The target was an SMI1/KNR4 family protein from Comamonadaceae.

Target sequence: MEQPSSSPTVRLDEAALRAIASAYPGLAADYLAYLRDTGWGESASGCMIYSAPVPAHEIYGPDAALGGKLLLGDDFQGHCLGYDLQARCYGEVSPEGLWQPWPADQGLASYVA

Starting nanobody sequence: QWQLVESGGGLVQAGGSLRLSCTASGFTISNRLMGWYRQTAGNEREWVAFINDGGQTVYADSVKGRFTISRDNAKNTVYLQMNSLKPEDTAVYYCAALPGPRLSHTHWGQGTPVTVSS

Folding the sequences together gives this model.
């Protein structure tokens, strides 16, 4: 029996995508493509992908060592998907606010599939 | 400490309506993605609806047109208006706030049970 596709999501229009790209120069192209082609919401893996990046300091506070990091999603277990605008890599933020970078060639597909 | 408390569940006949509430304490919801999940006996939890800080909403196909998620940031509260209820909507309903790094195991409160009788 063929399994249905992932949970319903809502794609962003071009204006919303341009606003995000303008706000965060250097943001990963595959993240923007995902928002365009699949959309925000619960991904096939069961993790949430947000409709826009959230600066990590807004959640963990300005004293956390998370400068230049954006939150892009989470696993509903307290670990957030993030992106480091300076290093231009994905990573994860633990519930305690600790950054764990992914290898530079690891993209969004490993989180959403 | 951050808490989400769901309320408004109960027993209702098919075709009826209920309004669920979720009130946050210890943090404000105004900049957060908020949502509802439900879990039926013997099944995995499924998402129902989400609303972002700008008011965009997503709904599971099974509830589109019948359920409406909304938020009242002044009351730090999210609502789920459930209309045209069906027996298949019987579940425990849980609220969620995202991102919520301190909401790992407590991300889901105790829930509010909804029973829809035929």

Every structure and every verdict on binding came from prediction, not from measurement.

## Design 1: N31G+P99I

In the nanobody, numbered sequentially, Asn31 of CDR1 grazed the target's Glu58, while Pro99 of CDR3 rested against its Tyr50, Ile59 and Leu71. With N31G+P99I, the model judged binding far less likely and could not place the binder reliably. Either edit could have been responsible, although Pro99 had more packing to lose. The start remained the parent sequence.

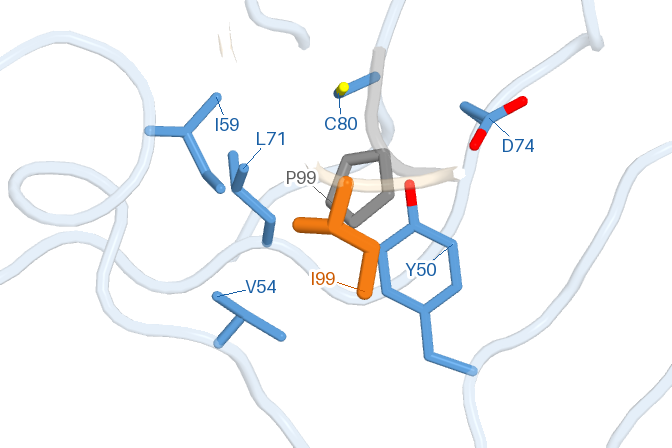
P99I, with the old side chain gray, the new one orange, and target residues including Tyr50, Ile59 and Leu71 blue. Dashes in these pictures mark polar contacts in a single prediction; the text follows the consensus of the predictions, so the two can differ.

## Design 2: H107F

H107F replaced a CDR3 histidine that lay against the target's Phe76. The design was about as likely to bind, by the model, and was not kept. Phe107 found no lasting contact, and the binder's Trp47 and Phe50 lost their packing on target Glu42 and Phe76, respectively. The histidine's contact thus seemed dispensable.

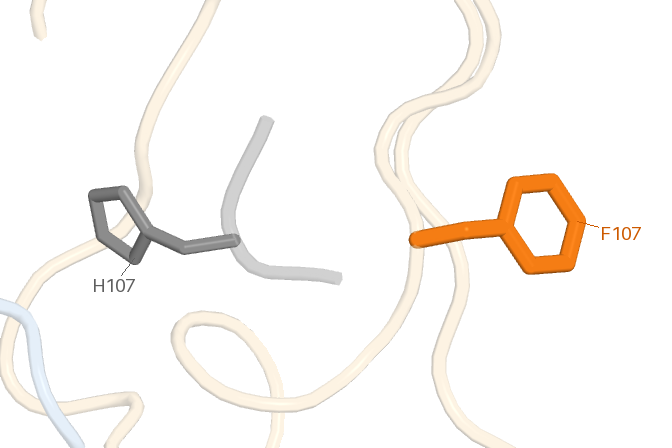
H107F, with the old binder overlaid on the new pose and no target residue near enough to draw.

## Design 3: P99V+H107F

The same histidine edit was paired with valine in place of Pro99, the neighbor of target Tyr50, Ile59 and Leu71. Predicted binding became far less likely, and no dependable pose emerged. Since H107F alone was neutral, P99V was the probable cause. Valine is similar in size to proline but lacks the ring that restrains the backbone.

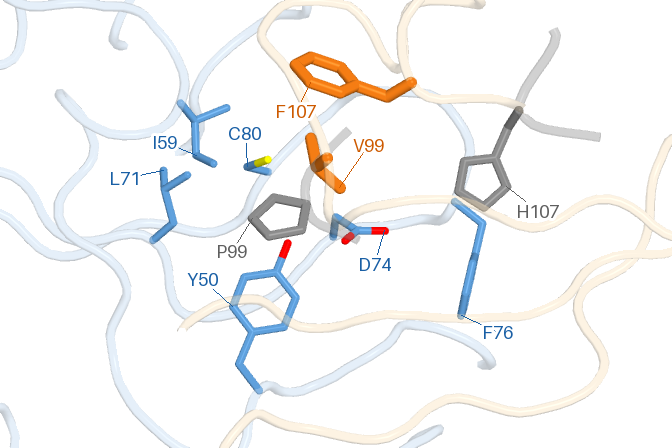
P99V+H107F, with target residues including Tyr50, Ile59, Leu71 and Phe76.

## Design 4: L98G+P99L

These edits removed the CDR3 side chain of Leu98, which touched target Met48 and Phe76, and put leucine in Pro99's hydrophobic site. The model rated the pair much less likely to bind and left its position uncertain. Lost packing and a looser loop were both plausible, but the two edits could not be separated.

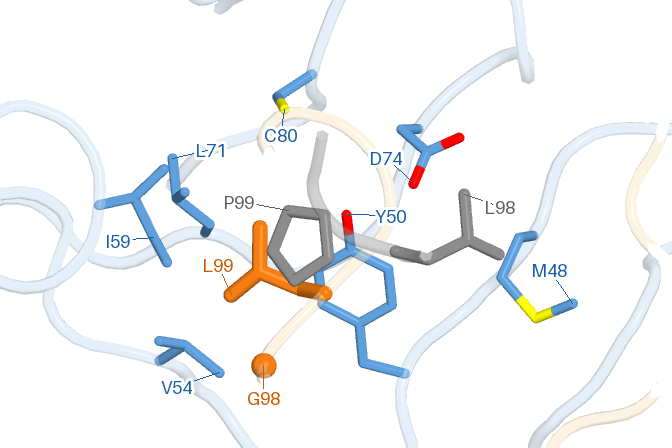
L98G+P99L, with target residues including Met48, Tyr50, Ile59 and Leu71.

## Design 5: L33P

L33P changed a CDR1 leucine that sat against the target's Trp40 and Met48. This design was less likely to bind, by the model. Pro33 only brushed target Val54, suggesting that its compact ring could not cover the nonpolar surface that leucine had reached.

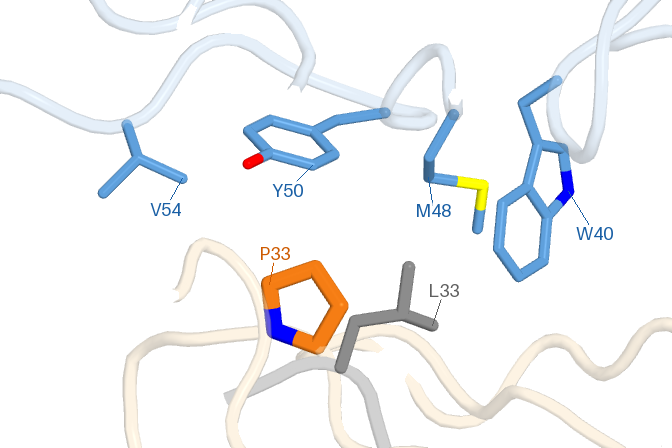
L33P beside target Trp40, Met48, Tyr50 and Val54.

## Design 6: P99Y

Tyrosine alone replaced Pro99 against target Tyr50, Ile59 and Leu71. The modelled likelihood of binding fell sharply, with no trustworthy pose. Isoleucine, valine, leucine and tyrosine had now all appeared here in poor designs, so hydrophobicity seemed insufficient. Proline probably supplied both a close fit and the loop's shape.

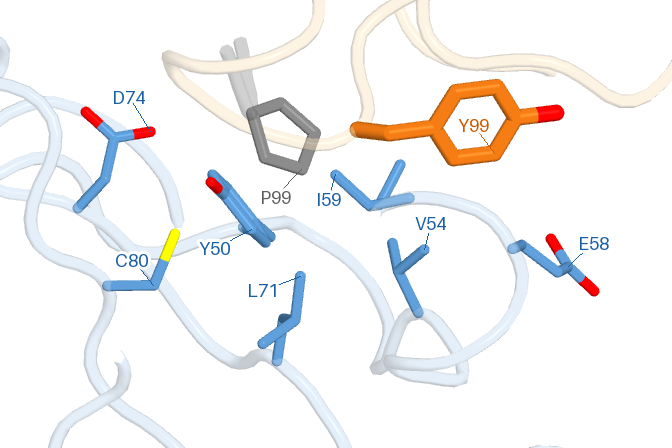
P99Y among target residues including Tyr50, Val54, Ile59 and Leu71.

## Design 7: P101R+R102P

Two CDR3 neighbors traded places: Pro101, which contacted target Ile59, Tyr60 and Pro95, and Arg102, which had no stable partner. The model found the result more likely to bind, and it became the parent sequence. Arg101 retained the Ile59 contact, Pro102 met target Gly78, and the binder's Gln56 gained a hydrogen bond to the backbone of target Arg11. Moving the proline may have helped the whole binder seat itself.

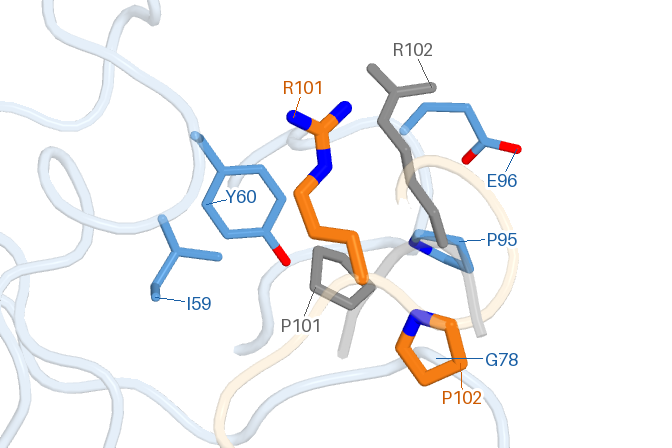
P101R+R102P, with target Ile59, Tyr60, Gly78, Pro95 and Glu96.

## Design 8: L33E+R101G

Glutamate replaced Leu33, the partner of target Trp40 and Met48, and glycine replaced Arg101 beside target Ile59. Binding was less likely in the model. Glu33 lay against target Tyr50 and Ser51 and hydrogen-bonded to the latter, while Gly101 scarcely reached target Gly78. The binder's Gln56 lost its hydrogen bonds to target Arg11 and Trp40. The new polar contacts apparently did not repay the losses, though neither edit was isolated.

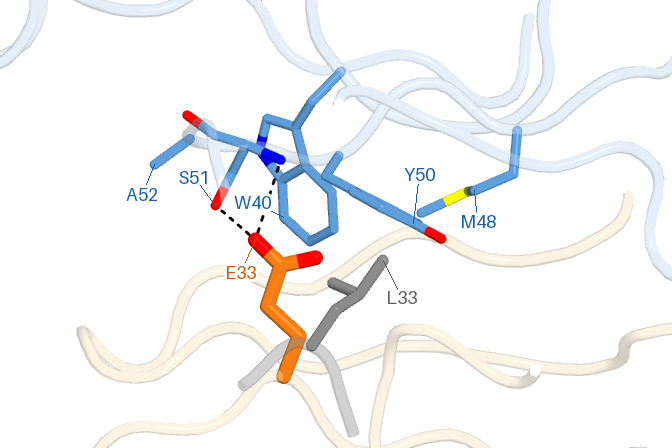
L33E, with target Trp40, Met48, Tyr50, Ser51 and Ala52.

## Design 9: V58L+L98G

V58L enlarged a CDR2 residue nestled against target Pro8, Thr9, Val10 and Trp40, while L98G stripped away a contact with target Met48. By the model, this design was far less likely to bind, and it had no convincing placement. Crowding at binder position 58 or a gap at 98 could have explained it.

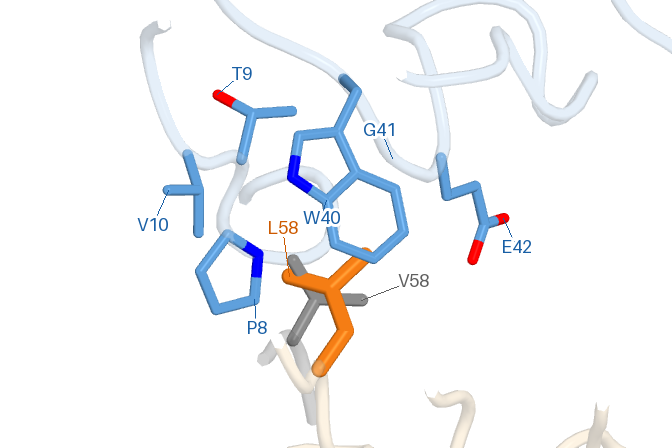
V58L, with target residues including Pro8, Thr9, Val10 and Trp40.

## Design 10: L98G+L103P

Leu98, against target Met48, again became glycine, while CDR3's Leu103, in light contact with target Pro95, became proline. The prediction made binding much less likely and gave no reliable complex. Every design containing L98G had fared similarly, which implicated that edit, although it was never tested alone.

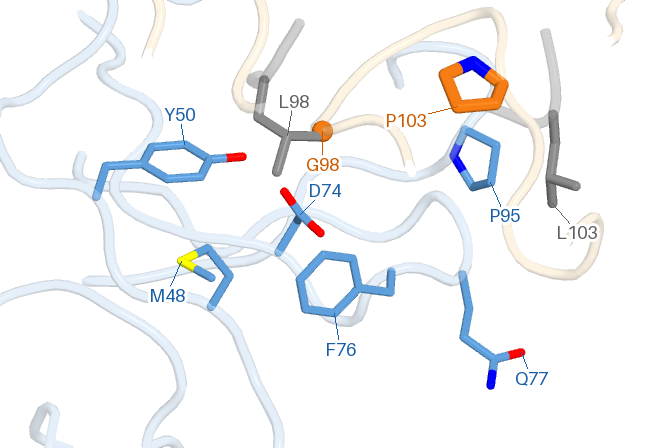
L98G+L103P, with target residues including Met48, Phe76 and Pro95.

## Design 11: T106A

T106A trimmed a CDR3 threonine with no persistent target contact. The design was more likely to bind, by the model, and became the parent sequence. Ala106 had no steady partner either, so contacts did not explain the gain. An effect on loop conformation was possible.

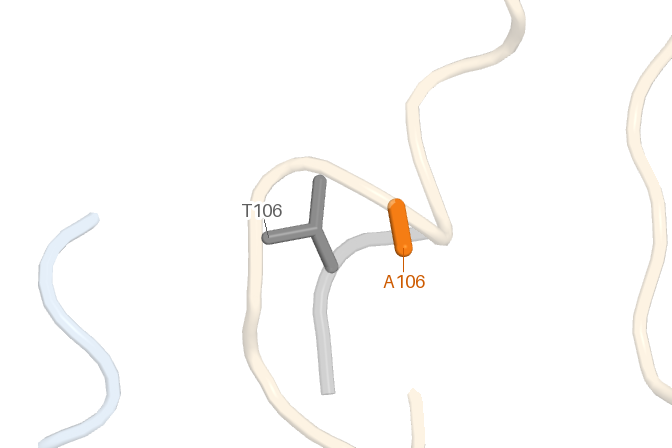
T106A, with the old binder superimposed on the new pose and no target residue within drawing range.

## Design 12: N52F

Phenylalanine replaced CDR2's Asn52, which touched target Trp40 and hydrogen-bonded to target Ser51. Modelled binding became far less likely, and the pose was unresolved. The phenyl ring could not make that hydrogen bond and was probably too bulky for the space.

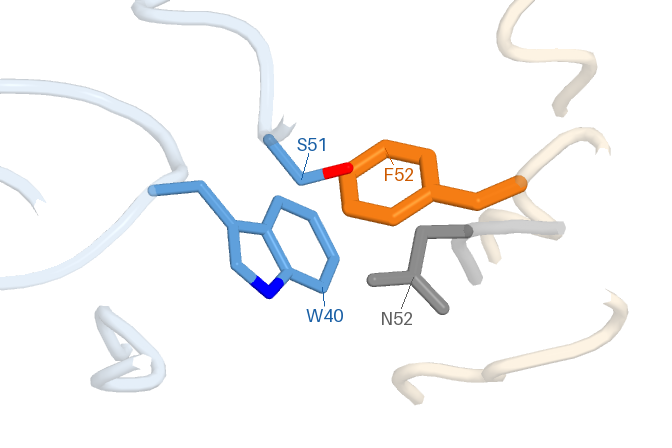
N52F beside target Trp40 and Ser51.

## Design 13: F50V+V58L

In CDR2, F50V shrank a residue touching target Trp40, Met48 and Phe76, while V58L enlarged one touching target Pro8 through Val10 and Trp40. The model considered the pair less likely to bind. Leu58 kept valine's partners, but Val50 no longer reached Phe76, and neither did the binder's Leu98. Losing the aromatic ring was a plausible but unproven cause, and new contacts from Pro102 to target Gln77 and Gly78 did not compensate.

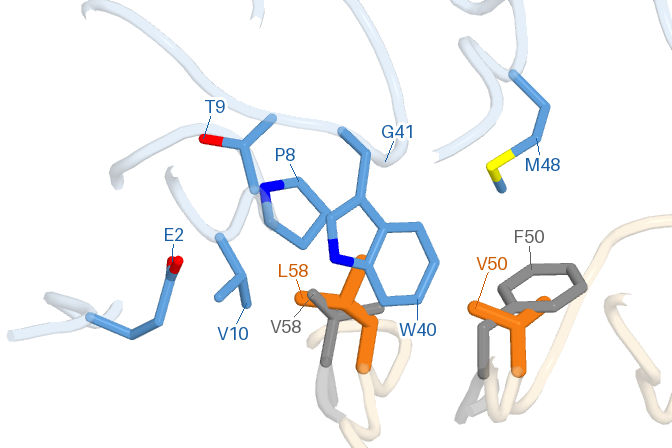
F50V+V58L, with target residues including Pro8, Val10, Trp40 and Met48.

## Design 14: T57L

T57L altered a CDR2 threonine that skimmed target Val10 and Trp40. The predicted likelihood of binding dropped. Leu57 made the same faint contacts, while the binder's Asn31 lost a hydrogen bond to target Glu58 and its Leu98 gained packing against target Met48. These shifts offered no clear explanation.

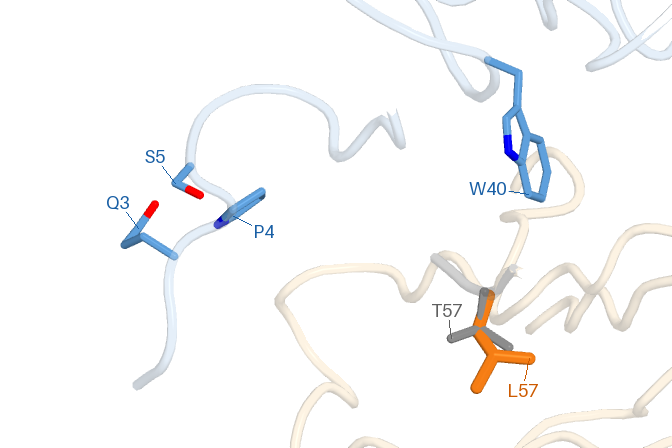
T57L, with target Gln3, Pro4, Ser5 and Trp40.

## Design 15: T57A+R101L

Thr57, at the fringe of target Val10 and Trp40, became alanine, and Arg101, hydrogen-bonded to the backbone of target Ile59, became leucine. Together they made binding more likely, by the model, and entered the parent sequence. Both new residues touched the same partners only lightly. Binder Asn31 and Leu98 shifted as with T57L, so those changes could not explain the opposite outcome. A smaller residue at 57 or an uncharged one at 101 may have helped.

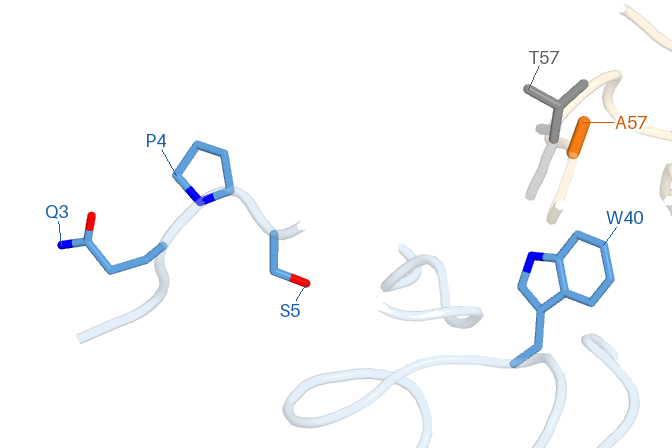
T57A, with target Gln3, Pro4, Ser5 and Trp40.

## Design 16: H105F

H105F changed a CDR3 histidine that lacked a regular target partner. The model saw binding as about equally likely, and the parent sequence stood. Phe105 also made no lasting contact, consistent with a position outside the interface.

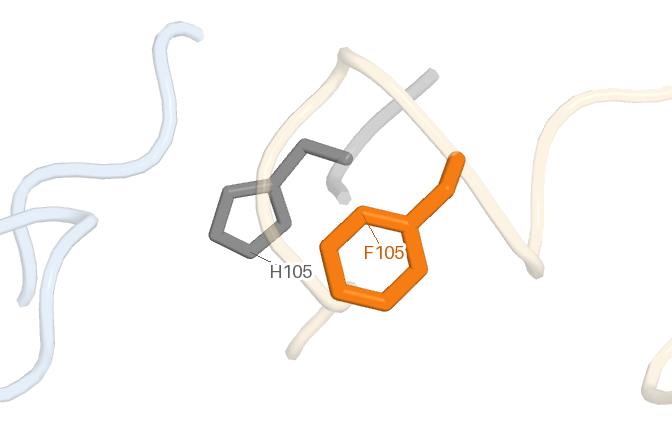
H105F, with the old binder laid over the new pose and no target residue close enough to show.

## What the predictions favored

Design 15 was the best overall. It carried T57A+P101L+R102P+T106A relative to the start and was far more likely to bind, by the model, with a confidently predicted interface.

Final sequence: QWQLVESGGGLVQAGGSLRLSCTASGFTISNRLMGWYRQTAGNEREWVAFINDGGQAVYADSVKGRFTISRDNAKNTVYLQMNSLKPEDTAVYYCAALPGLPLSHAHWGQGTPVTVSS

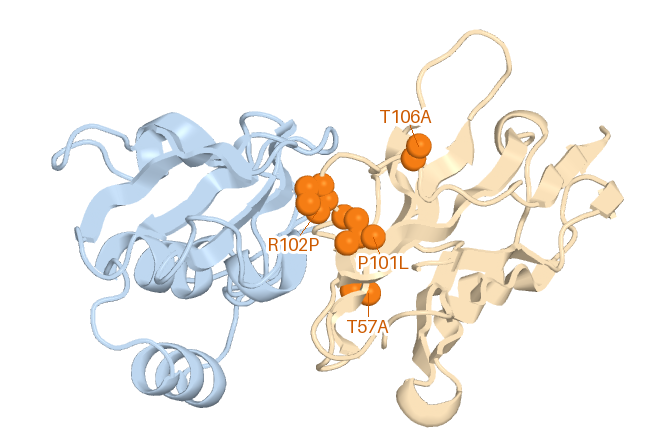
The final complex, with the target pale blue, the binder pale orange and side chains differing from the start as orange spheres.

The predictions favored nonpolar cover for the target's Trp40, Met48 and Phe76, shared among the binder's Leu33, Val58 and Leu98 and its aromatic Tyr37, Trp47 and Phe50. They favored proline at binder position 99, against target Tyr50, Val54, Ile59 and Leu71. Hydrogen bonds completed the interface, from the small, polar Asn52 to target Ser51, from Gln56 to target Trp40 and the Arg11 backbone, and from Trp47 to target Glu42.

The gains came around this core, with alanine at binder position 106 and, as parts of paired edits, Ala57, Leu101 and Pro102. The predictions argued most strongly against replacing Pro99, putting a bulky ring at 52, or using combinations with glycine at 98. They also disfavored leucine at 57 and designs that gave up Leu33 or Phe50.